Mutating a nanobody against a ChsH2 OB-fold protein

The target is the ChsH2 C-terminal OB-fold domain-containing protein from Candidatus Schekmanbacteria.

Target sequence: MEKKIKVLKCVRCDKHYLPPVNTCSNCEEIFREFSEEEVEGTGKIYSFTVVRVPSKHYKDLAPYLLAIIELEKGLRLIGRVICDDFSKVQIDQPVRLVSSKDRMHSFALIK

Starting nanobody, numbered sequentially along the chain: QVQLVESGGGLVQAGGSLRLSCAASGRTFSIDTMGWFRQAPGKEREIVGAINRSGRRTYYADSVRGRVTISRDYAQNTVYLQMNSLKPEDTAVYYCAATDYEIIGSAKYAEVWDYWGQGTQVTVSS

The two are predicted to dock like this:
Amino acid sequence: MEKKIKVLKCVRCDKHYLPPVNTCSNCEEIFREFSEEEVEGTGKIYSFTVVRVPSKHYKDLAPYLLAIIELEKGLRLIGRVICDDFSKVQIDQPVRLVSSKDRMHSFALIK
Amino acid sequence: QVQLVESGGGLVQAGGSLRLSCAASGRTFSIDTMGWFRQAPGKEREIVGAINRSGRRTYYADSVRGRVTISRDYAQNTVYLQMNSLKPEDTAVYYCAATDYEIIGSAKYAEVWDYWGQGTQVTVSS
Repeated sequence: MEKKIKVLKCVRCDKHYLPPVNTCSNCEEIFREFSEEEVEGTGKIYSFTVVRVPSKHYKDLAPYLLAIIELEKGLRLIGRVICDDFSKVQIDQPVRLVSSKDRMHSFALIK
Repeated sequence: QVQLVESGGGLVQAGGSLRLSCAASGRTFSIDTMGWFRQAPGKEREIVGAINRSGRRTYYADSVRGRVTISRDYAQNTVYLQMNSLKPEDTAVYYCAATDYEIIGSAKYAEVWDYWGQGTQVTVSS
């Protein structure tokens, strides 16, 4: 079972946003009506870096690989990529969501 | 949906051996990697070992390396953990785990496993 991510869709223009969002920036007005949707927690690595000196909230995880993940609908979010060997990680590599805890989305490599 | 049911736990004296079994049922054809975790009282759940679909790739935690062997019976969708030379510190609840993905390189991370059993108690007495 693939994990999914809650997103918001502007009911006027159909643009998707990661919560929280109060107004639709695409409509150029203070428009506030959104429907809830889910997108697949699968995506690909857009960019990444190794965090060796973390913020205090994540100090026990370091070193870890932090990535911008490109999901469907053009959405991008920041998450951790779980792996033992950081040298094997590449841009465009497919990933899946495995955890959303402690204000951190964590992804695992597919393949 | 996949269900995992462990068996074979119990009480054994130090130096003894025990074989744990985990039977998978449901949509088992998609399963790639199966493995075992354990959790001792007051400790975090830790990997014991893992084996991929073909059986050619395995992982063992350093704390048990050389004392355990993981194997699979594909006809019965069952994974086994043979434990030898048991020590009191091996006392724990042992959990079977599985995932649809080949994750041997990440096996120690509980987050990458999709399915979990209810656990079976292993107690090693001195």

All structures, and all verdicts on whether a mutation strengthens, weakens or preserves binding, are computed rather than measured.

1. How does Thr99→Gly + Asp100→Trp, in the binder's CDR3 loop, affect the starting design? Result: Predicted binding is reduced, and the variant has no reliable placement on the target. Beforehand, Thr99 only grazes target Arg96 and Asp100 has no stable partner, so lost contacts explain little. Added flexibility or bulk may disturb the loop, but the two mutations cannot be separated. The starting design remains the template, the best design so far on which each step builds.

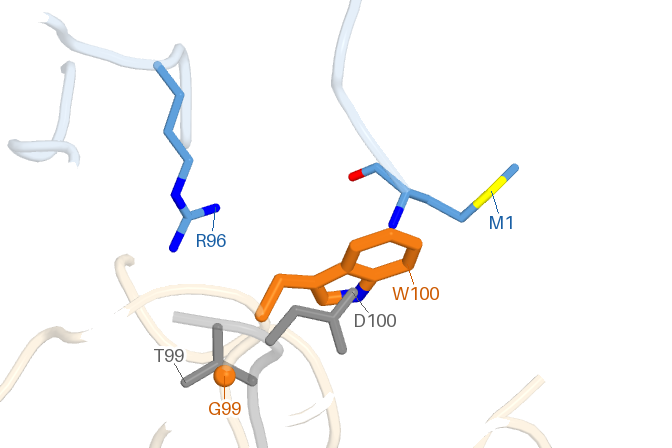
Thr99→Gly + Asp100→Trp near target Met1 and Arg96, with old side chains gray, new ones orange and target residues blue. Dashes in these pictures mark polar contacts in a single prediction; a bond that most other predictions lack is treated as absent in the text.

2. What does Ala107→Val in CDR3 do? Result: Predicted affinity increases, and the variant becomes the template. Neither side chain makes lasting contact with the target. Elsewhere, binder Glu102 and Ile104 gain backbone-to-backbone hydrogen bonds with target Lys111 and Leu109, respectively, and Glu102 also rests against Lys111. The branched valine may act indirectly, favoring a loop shape that pairs with the target's C-terminal segment.

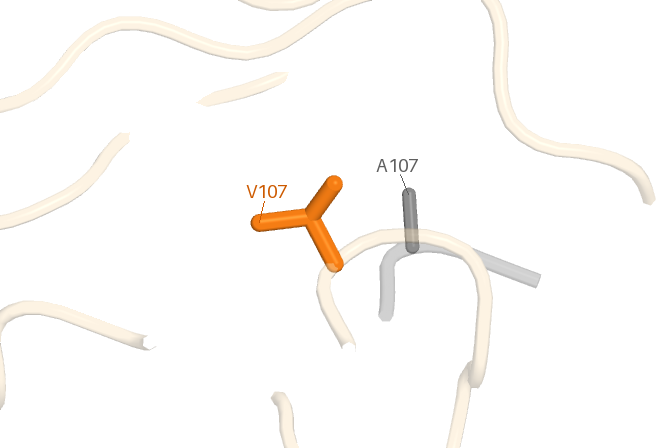
Ala107→Val, with no target residue near enough to be drawn.

3. How does Tyr101→Thr in CDR3 compare with the template? Result: Predicted binding is essentially unchanged, so Tyr101 stays. Threonine lies against target Arg96 and Ile110 as tyrosine does, suggesting that these contacts do not require a ring. Binder Asp100 gains a hydrogen bond to the backbone of target Met1 and binder Ile103 meets target Ala108, while binder Arg57 approaches the similarly charged target Lys111.

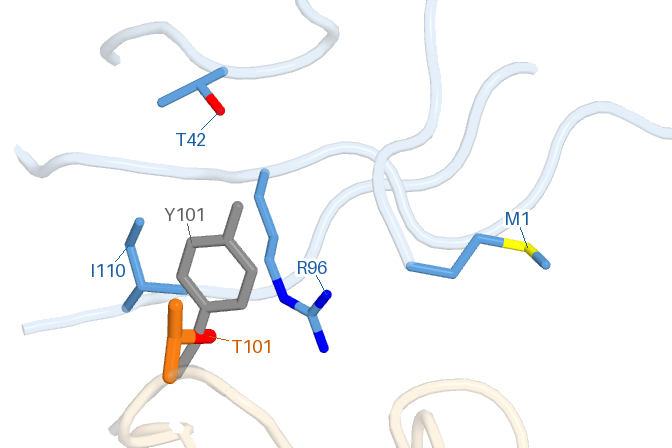
Tyr101→Thr with target Met1, Thr42, Arg96 and Ile110.

4. What follows from Gly105→Thr in CDR3? Result: There is a large predicted loss, and the template is retained. The backbone of Gly105 hydrogen-bonds to that of target Asp84, whereas the threonine variant has no dependable bound arrangement. Glycine permits close approaches and unusual backbone angles, either of which may be needed here.

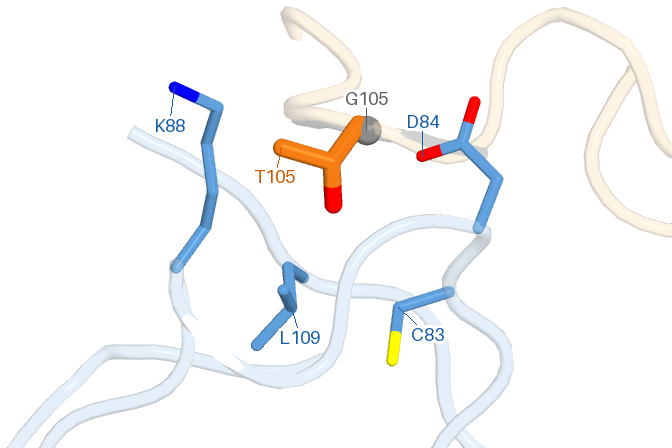
Gly105→Thr with target Cys83, Asp84, Lys88 and Leu109.

5. How does the CDR3 pair Glu102→Asp + Ile104→Gly fare? Result: It ranks lower and is set aside. Asp102 still touches target Lys111 but lacks the backbone hydrogen bond. Ile104 lies along target Leu109, Ile110 and Lys111 and bonds to the Leu109 backbone, and glycine keeps none of this. The bond from binder Gly105 to target Asp84 also disappears, as does some packing on target Ile82 and Val98. Removing a hydrophobic side chain plausibly loosens the loop, although this step alone cannot assign the blame.

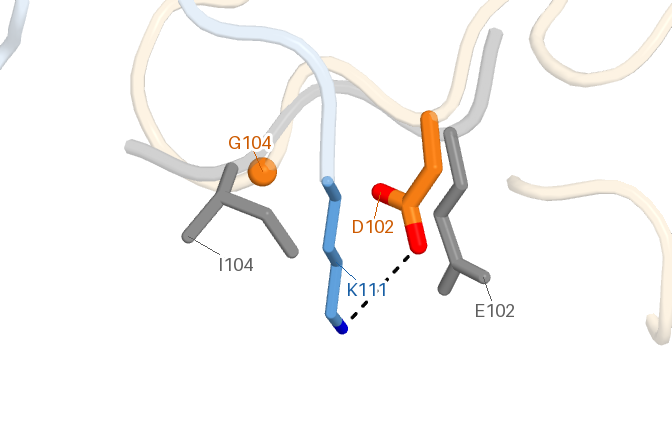
Glu102→Asp + Ile104→Gly beside target Lys111, with the old binder laid onto the new pose.

6. What happens with Ile104→Val in CDR3? Result: The modelled interaction is about as strong as before, and the template keeps Ile104. Valine preserves the backbone bond to target Leu109 and the packing along Leu109, Ile110 and Lys111. A slightly smaller branched hydrophobic residue appears sufficient for this surface.

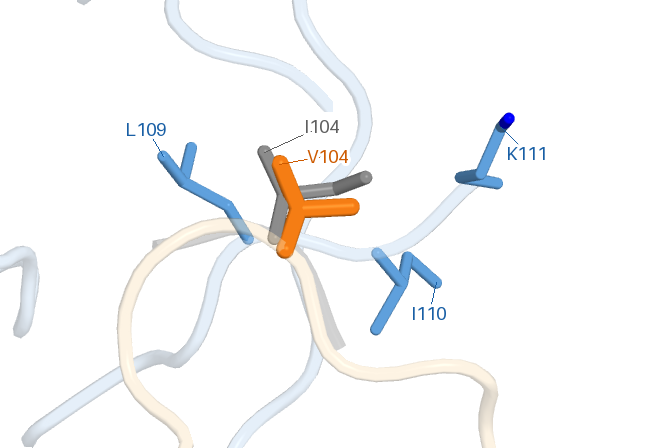
Ile104→Val with target Leu109, Ile110 and Lys111.

7. What is the effect of Gly105→His in CDR3? Result: Predicted affinity decreases sharply, so glycine stays. The template's backbone bond to target Asp84 gives way to a complex that cannot be modelled with confidence. Histidine and threonine differ greatly in shape yet fare alike, which suggests that this position has little tolerance for a side chain.

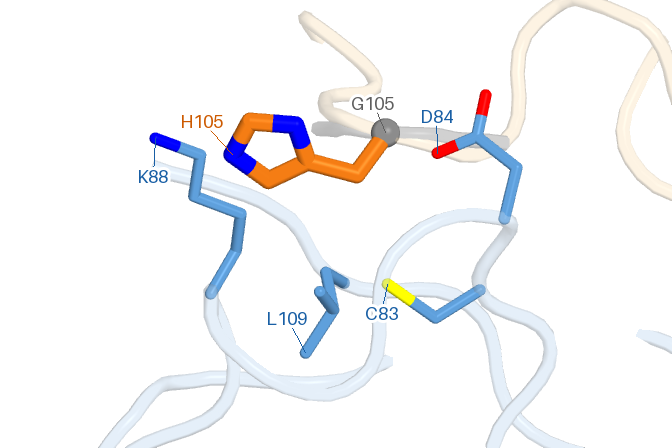
Gly105→His with target Cys83, Asp84, Lys88 and Leu109.

8. Where does Tyr101→Trp + Ile103→Leu in CDR3 rank? Result: It ranks higher, and both mutations enter the template. Tryptophan keeps tyrosine's contacts with target Arg96 and Ile110 and extends to Glu2 and Thr42. Binder residue 103 remains peripheral, brushing target Leu109 before and Arg96, Ala108 and Leu109 afterward. Binder Tyr109 also gains contact with target Cys83. The broader indole ring is a plausible source of the gain, but neither mutation is tested alone.

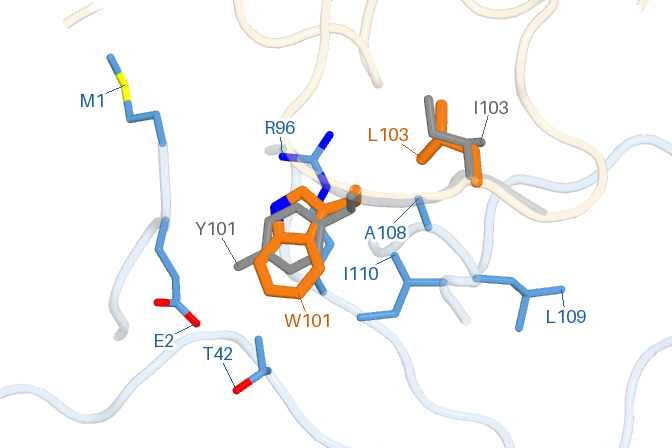
Tyr101→Trp + Ile103→Leu with target Met1, Glu2, Thr42, Arg96, Ala108, Leu109 and Ile110.

9. How does the design respond to Tyr109→Arg in CDR3? Result: Predicted binding holds roughly level, and the template is unchanged. Tyrosine covers target Ile82, Cys83 and Asp84, while arginine keeps only Ile82 and brings its positive charge near target Arg80. The backbones of binder Val107 and Lys108 gain hydrogen bonds to target Asp84, but bonds to target Arg96 and Lys111 are lost. These shifts may cancel out.

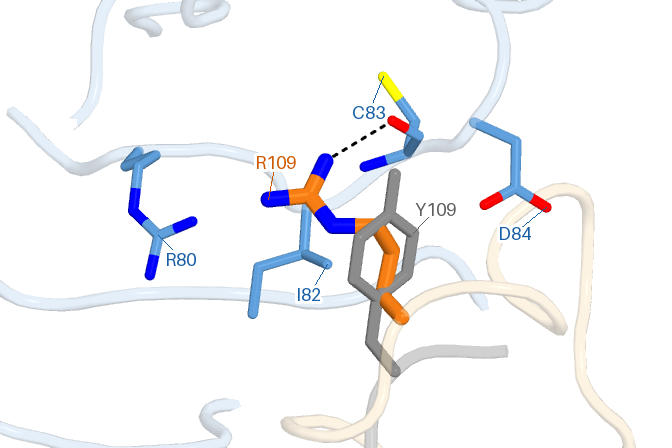
Tyr109→Arg with target Arg80, Ile82, Cys83 and Asp84.

10. What does Lys108→Leu in CDR3 do? Result: The modelled interaction gets much weaker, and the mutation is discarded. Lys108 has only glancing contact with target Asp84, yet the leucine variant finds no convincing position on the target. The contacts do not explain so large an effect, though attraction to the nearby aspartate may matter.

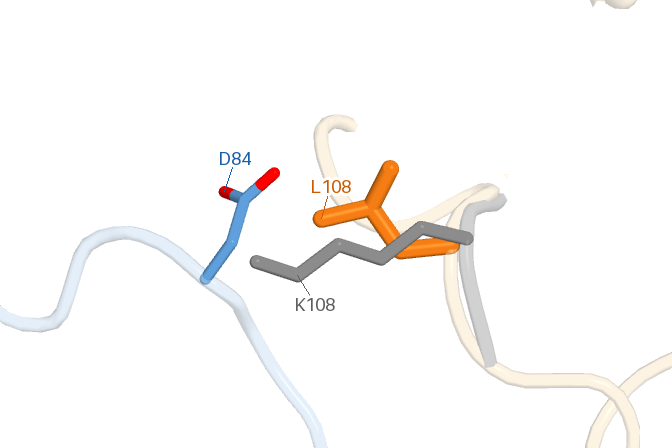
Lys108→Leu near target Asp84, with the variant laid onto the earlier design's pose.

11. What comes of Glu111→Lys in CDR3? Result: Predicted binding is greatly reduced, so Glu111 remains. The glutamate forms a salt bridge with target Arg80, hydrogen-bonds to target Ser99 and rests on target Ile82. With lysine, no trustworthy complex emerges. Reversing the charge probably turns attraction to Arg80 into repulsion.

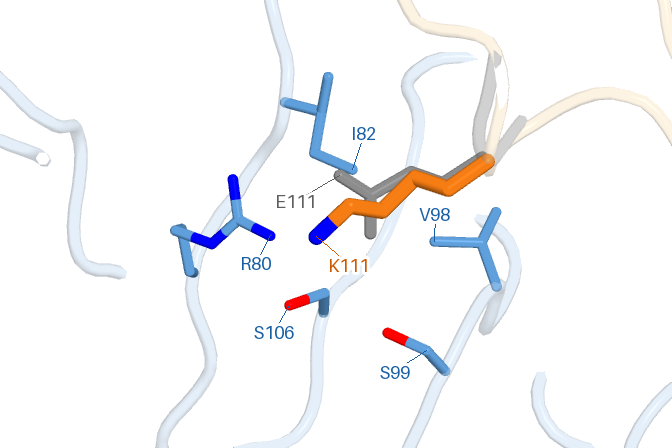
Glu111→Lys with target Arg80, Ile82, Val98, Ser99 and Ser106, the variant superimposed on the earlier design's pose.

12. How does Arg57→Ser in CDR2 fare? Result: There is no clear predicted gain or loss, and the template stands. Serine removes a positive charge near target Lys111 and has no stable contact of its own. Binder Glu102 gains a salt bridge to that lysine, but the backbone bonds to target Lys111 and Leu109 disappear, along with packing on target Thr42. Any electrostatic benefit seems to be offset.

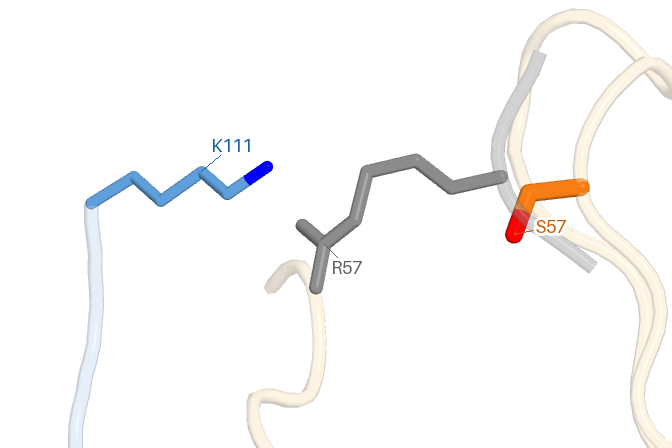
Arg57→Ser beside target Lys111.

13. What is the effect of Ser106→Ile in CDR3? Result: The variant ranks far lower and is dropped. Serine sits against target Ile82, and isoleucine reaches Cys83 as well. However, binder Thr99 loses its hydrogen bond to target Arg96, Trp101 leaves target Thr42, and Glu102 loses its backbone bond to target Lys111. The extra bulk may gain local contact by displacing the rest of the loop.

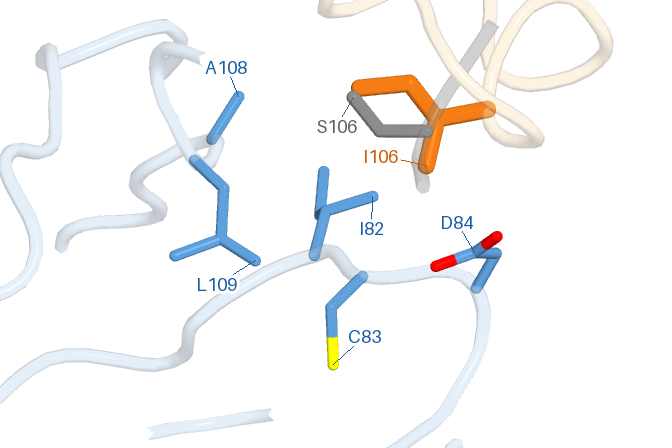
Ser106→Ile with target Ile82, Cys83, Asp84, Ala108 and Leu109.

14. What happens with Asp100→Ile in CDR3? Result: Predicted affinity decreases, and the template keeps Asp100. Aspartate hydrogen-bonds to the backbone of target Met1, whereas isoleucine can only lean against that residue. The backbone bonds to target Lys111 and Leu109 also go, as does the contact between binder Ser106 and target Ile82. The polar side chain may help hold the loop in register.

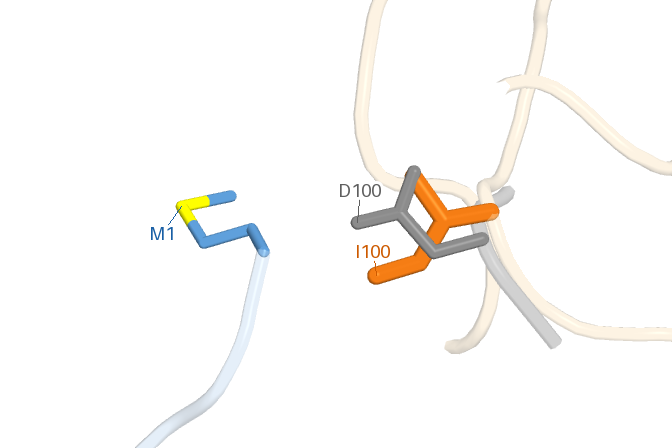
Asp100→Ile beside target Met1.

15. How does Tyr109→Gln in CDR3 compare with the template? Result: Predicted binding is improved, and Gln109 is carried forward. Glutamine keeps the packing on target Ile82 and Cys83 and hydrogen-bonds to Asp84, which the template's tyrosine only lies against. Binder Ser106 trades packing on target Ile82 for hydrogen bonds to the backbones of target Ile82 and Leu109, and its own backbone bonds to Asp84. This polar network apparently outweighs the lost packing of binder Ile104 on target Leu109.

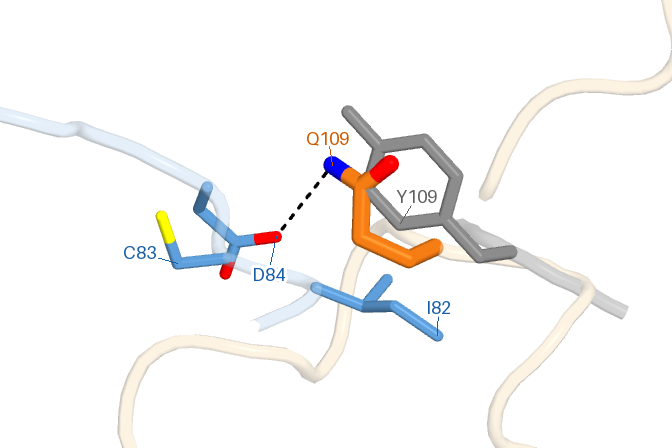
Tyr109→Gln with target Ile82, Cys83 and Asp84.

16. What follows from Gly105→Pro in CDR3? Result: A large predicted loss leaves the template as it is. Glycine bonds to the backbone of target Asp84, while the proline variant cannot be placed reliably. Proline restricts the backbone and has no amide hydrogen. Since threonine and histidine also fare badly, the likelier common cause is a need for glycine's small size or conformational freedom.

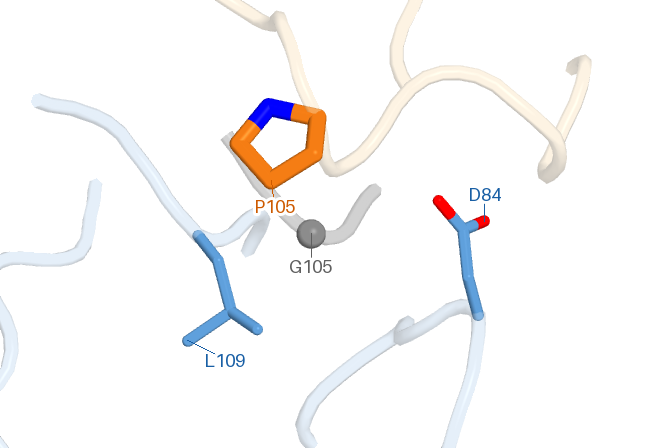
Gly105→Pro near target Asp84 and Leu109, with the variant laid onto the earlier design's pose.

17. Where does Ser106→Thr + Asp114→His in CDR3 rank? Result: It ranks far lower, and neither mutation is kept. In the template, Ser106 hydrogen-bonds with target Ile82, Asp84 and Leu109 and nestles against target Ala108, while Asp114 forms a salt bridge with target Arg96. The variant's binding mode is uncertain. Threonine's methyl group could crowd the serine site and histidine removes the negative charge, so either or both may be responsible.

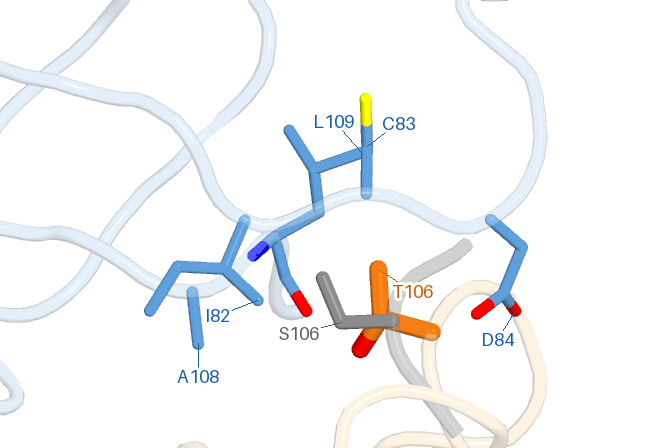
Ser106→Thr with target Ile82, Cys83, Asp84, Ala108 and Leu109, the variant superimposed on the earlier design's pose.

18. What does Glu102→Asp in CDR3 do on its own? Result: Predicted affinity stays about the same, and Glu102 is retained. The shorter acid keeps both the backbone bond and the packing with target Lys111, so side-chain length seems unimportant. This points toward Ile104→Gly as the cause of the loss in step 5, although the template has changed since then.

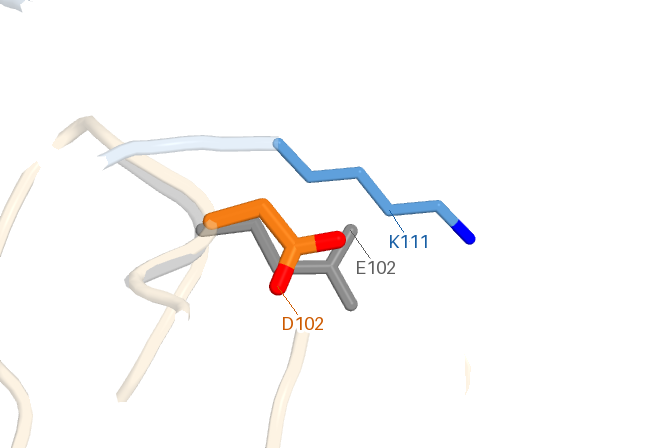
Glu102→Asp beside target Lys111.

19. How does the design respond to Tyr115→Asn in CDR3? Result: Predicted binding is effectively unchanged, and the template keeps Tyr115. Tyrosine merely skims target Met1, and asparagine has no persistent partner, while binder Trp101 picks up contact with target Glu2. Position 115 appears to contribute little to the interface.

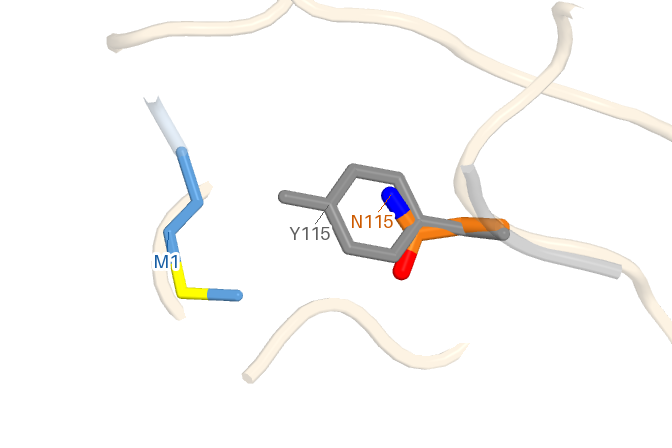
Tyr115→Asn near target Met1.

The best design overall is the template from step 15, carrying Tyr101→Trp + Ile103→Leu + Ala107→Val + Tyr109→Gln. It ranks far higher than the starting nanobody, and its interface is predicted with moderate confidence.

Final sequence: QVQLVESGGGLVQAGGSLRLSCAASGRTFSIDTMGWFRQAPGKEREIVGAINRSGRRTYYADSVRGRVTISRDYAQNTVYLQMNSLKPEDTAVYYCAATDWELIGSVKQAEVWDYWGQGTQVTVSS

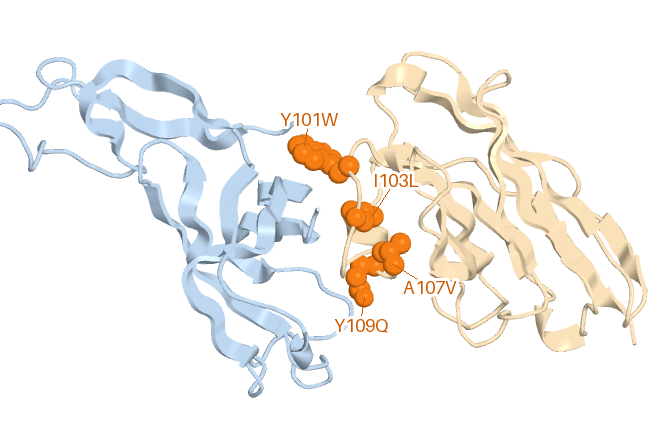
The whole final complex, with the target pale blue, the binder pale orange and side chains that differ from the start as orange spheres.

Against this target, the predictions favor a CDR3 whose backbone hydrogen-bonds to target Asp84, Leu109 and Lys111. At its center, they prefer glycine at binder position 105, a small polar serine at 106, valine over alanine at 107, lysine over leucine at 108, and a glutamine at 109 that both packs and hydrogen-bonds.

Around that center, the favored binder has acids at 111 and 114 facing target Arg80 and Arg96, and an aspartate at 100 for the backbone of target Met1. Hydrophobic contact comes from isoleucine or valine at binder position 104, from Val112 on target Ile82, Val98 and Ala108, and from Trp101, favored together with Leu103, on target Thr42, Arg96 and Ile110.

The predictions argue against replacing binder Gly105, reversing the charge at 111, or putting bulky hydrophobic residues at 100, 106 or 108, and probably against removing the side chain at 104.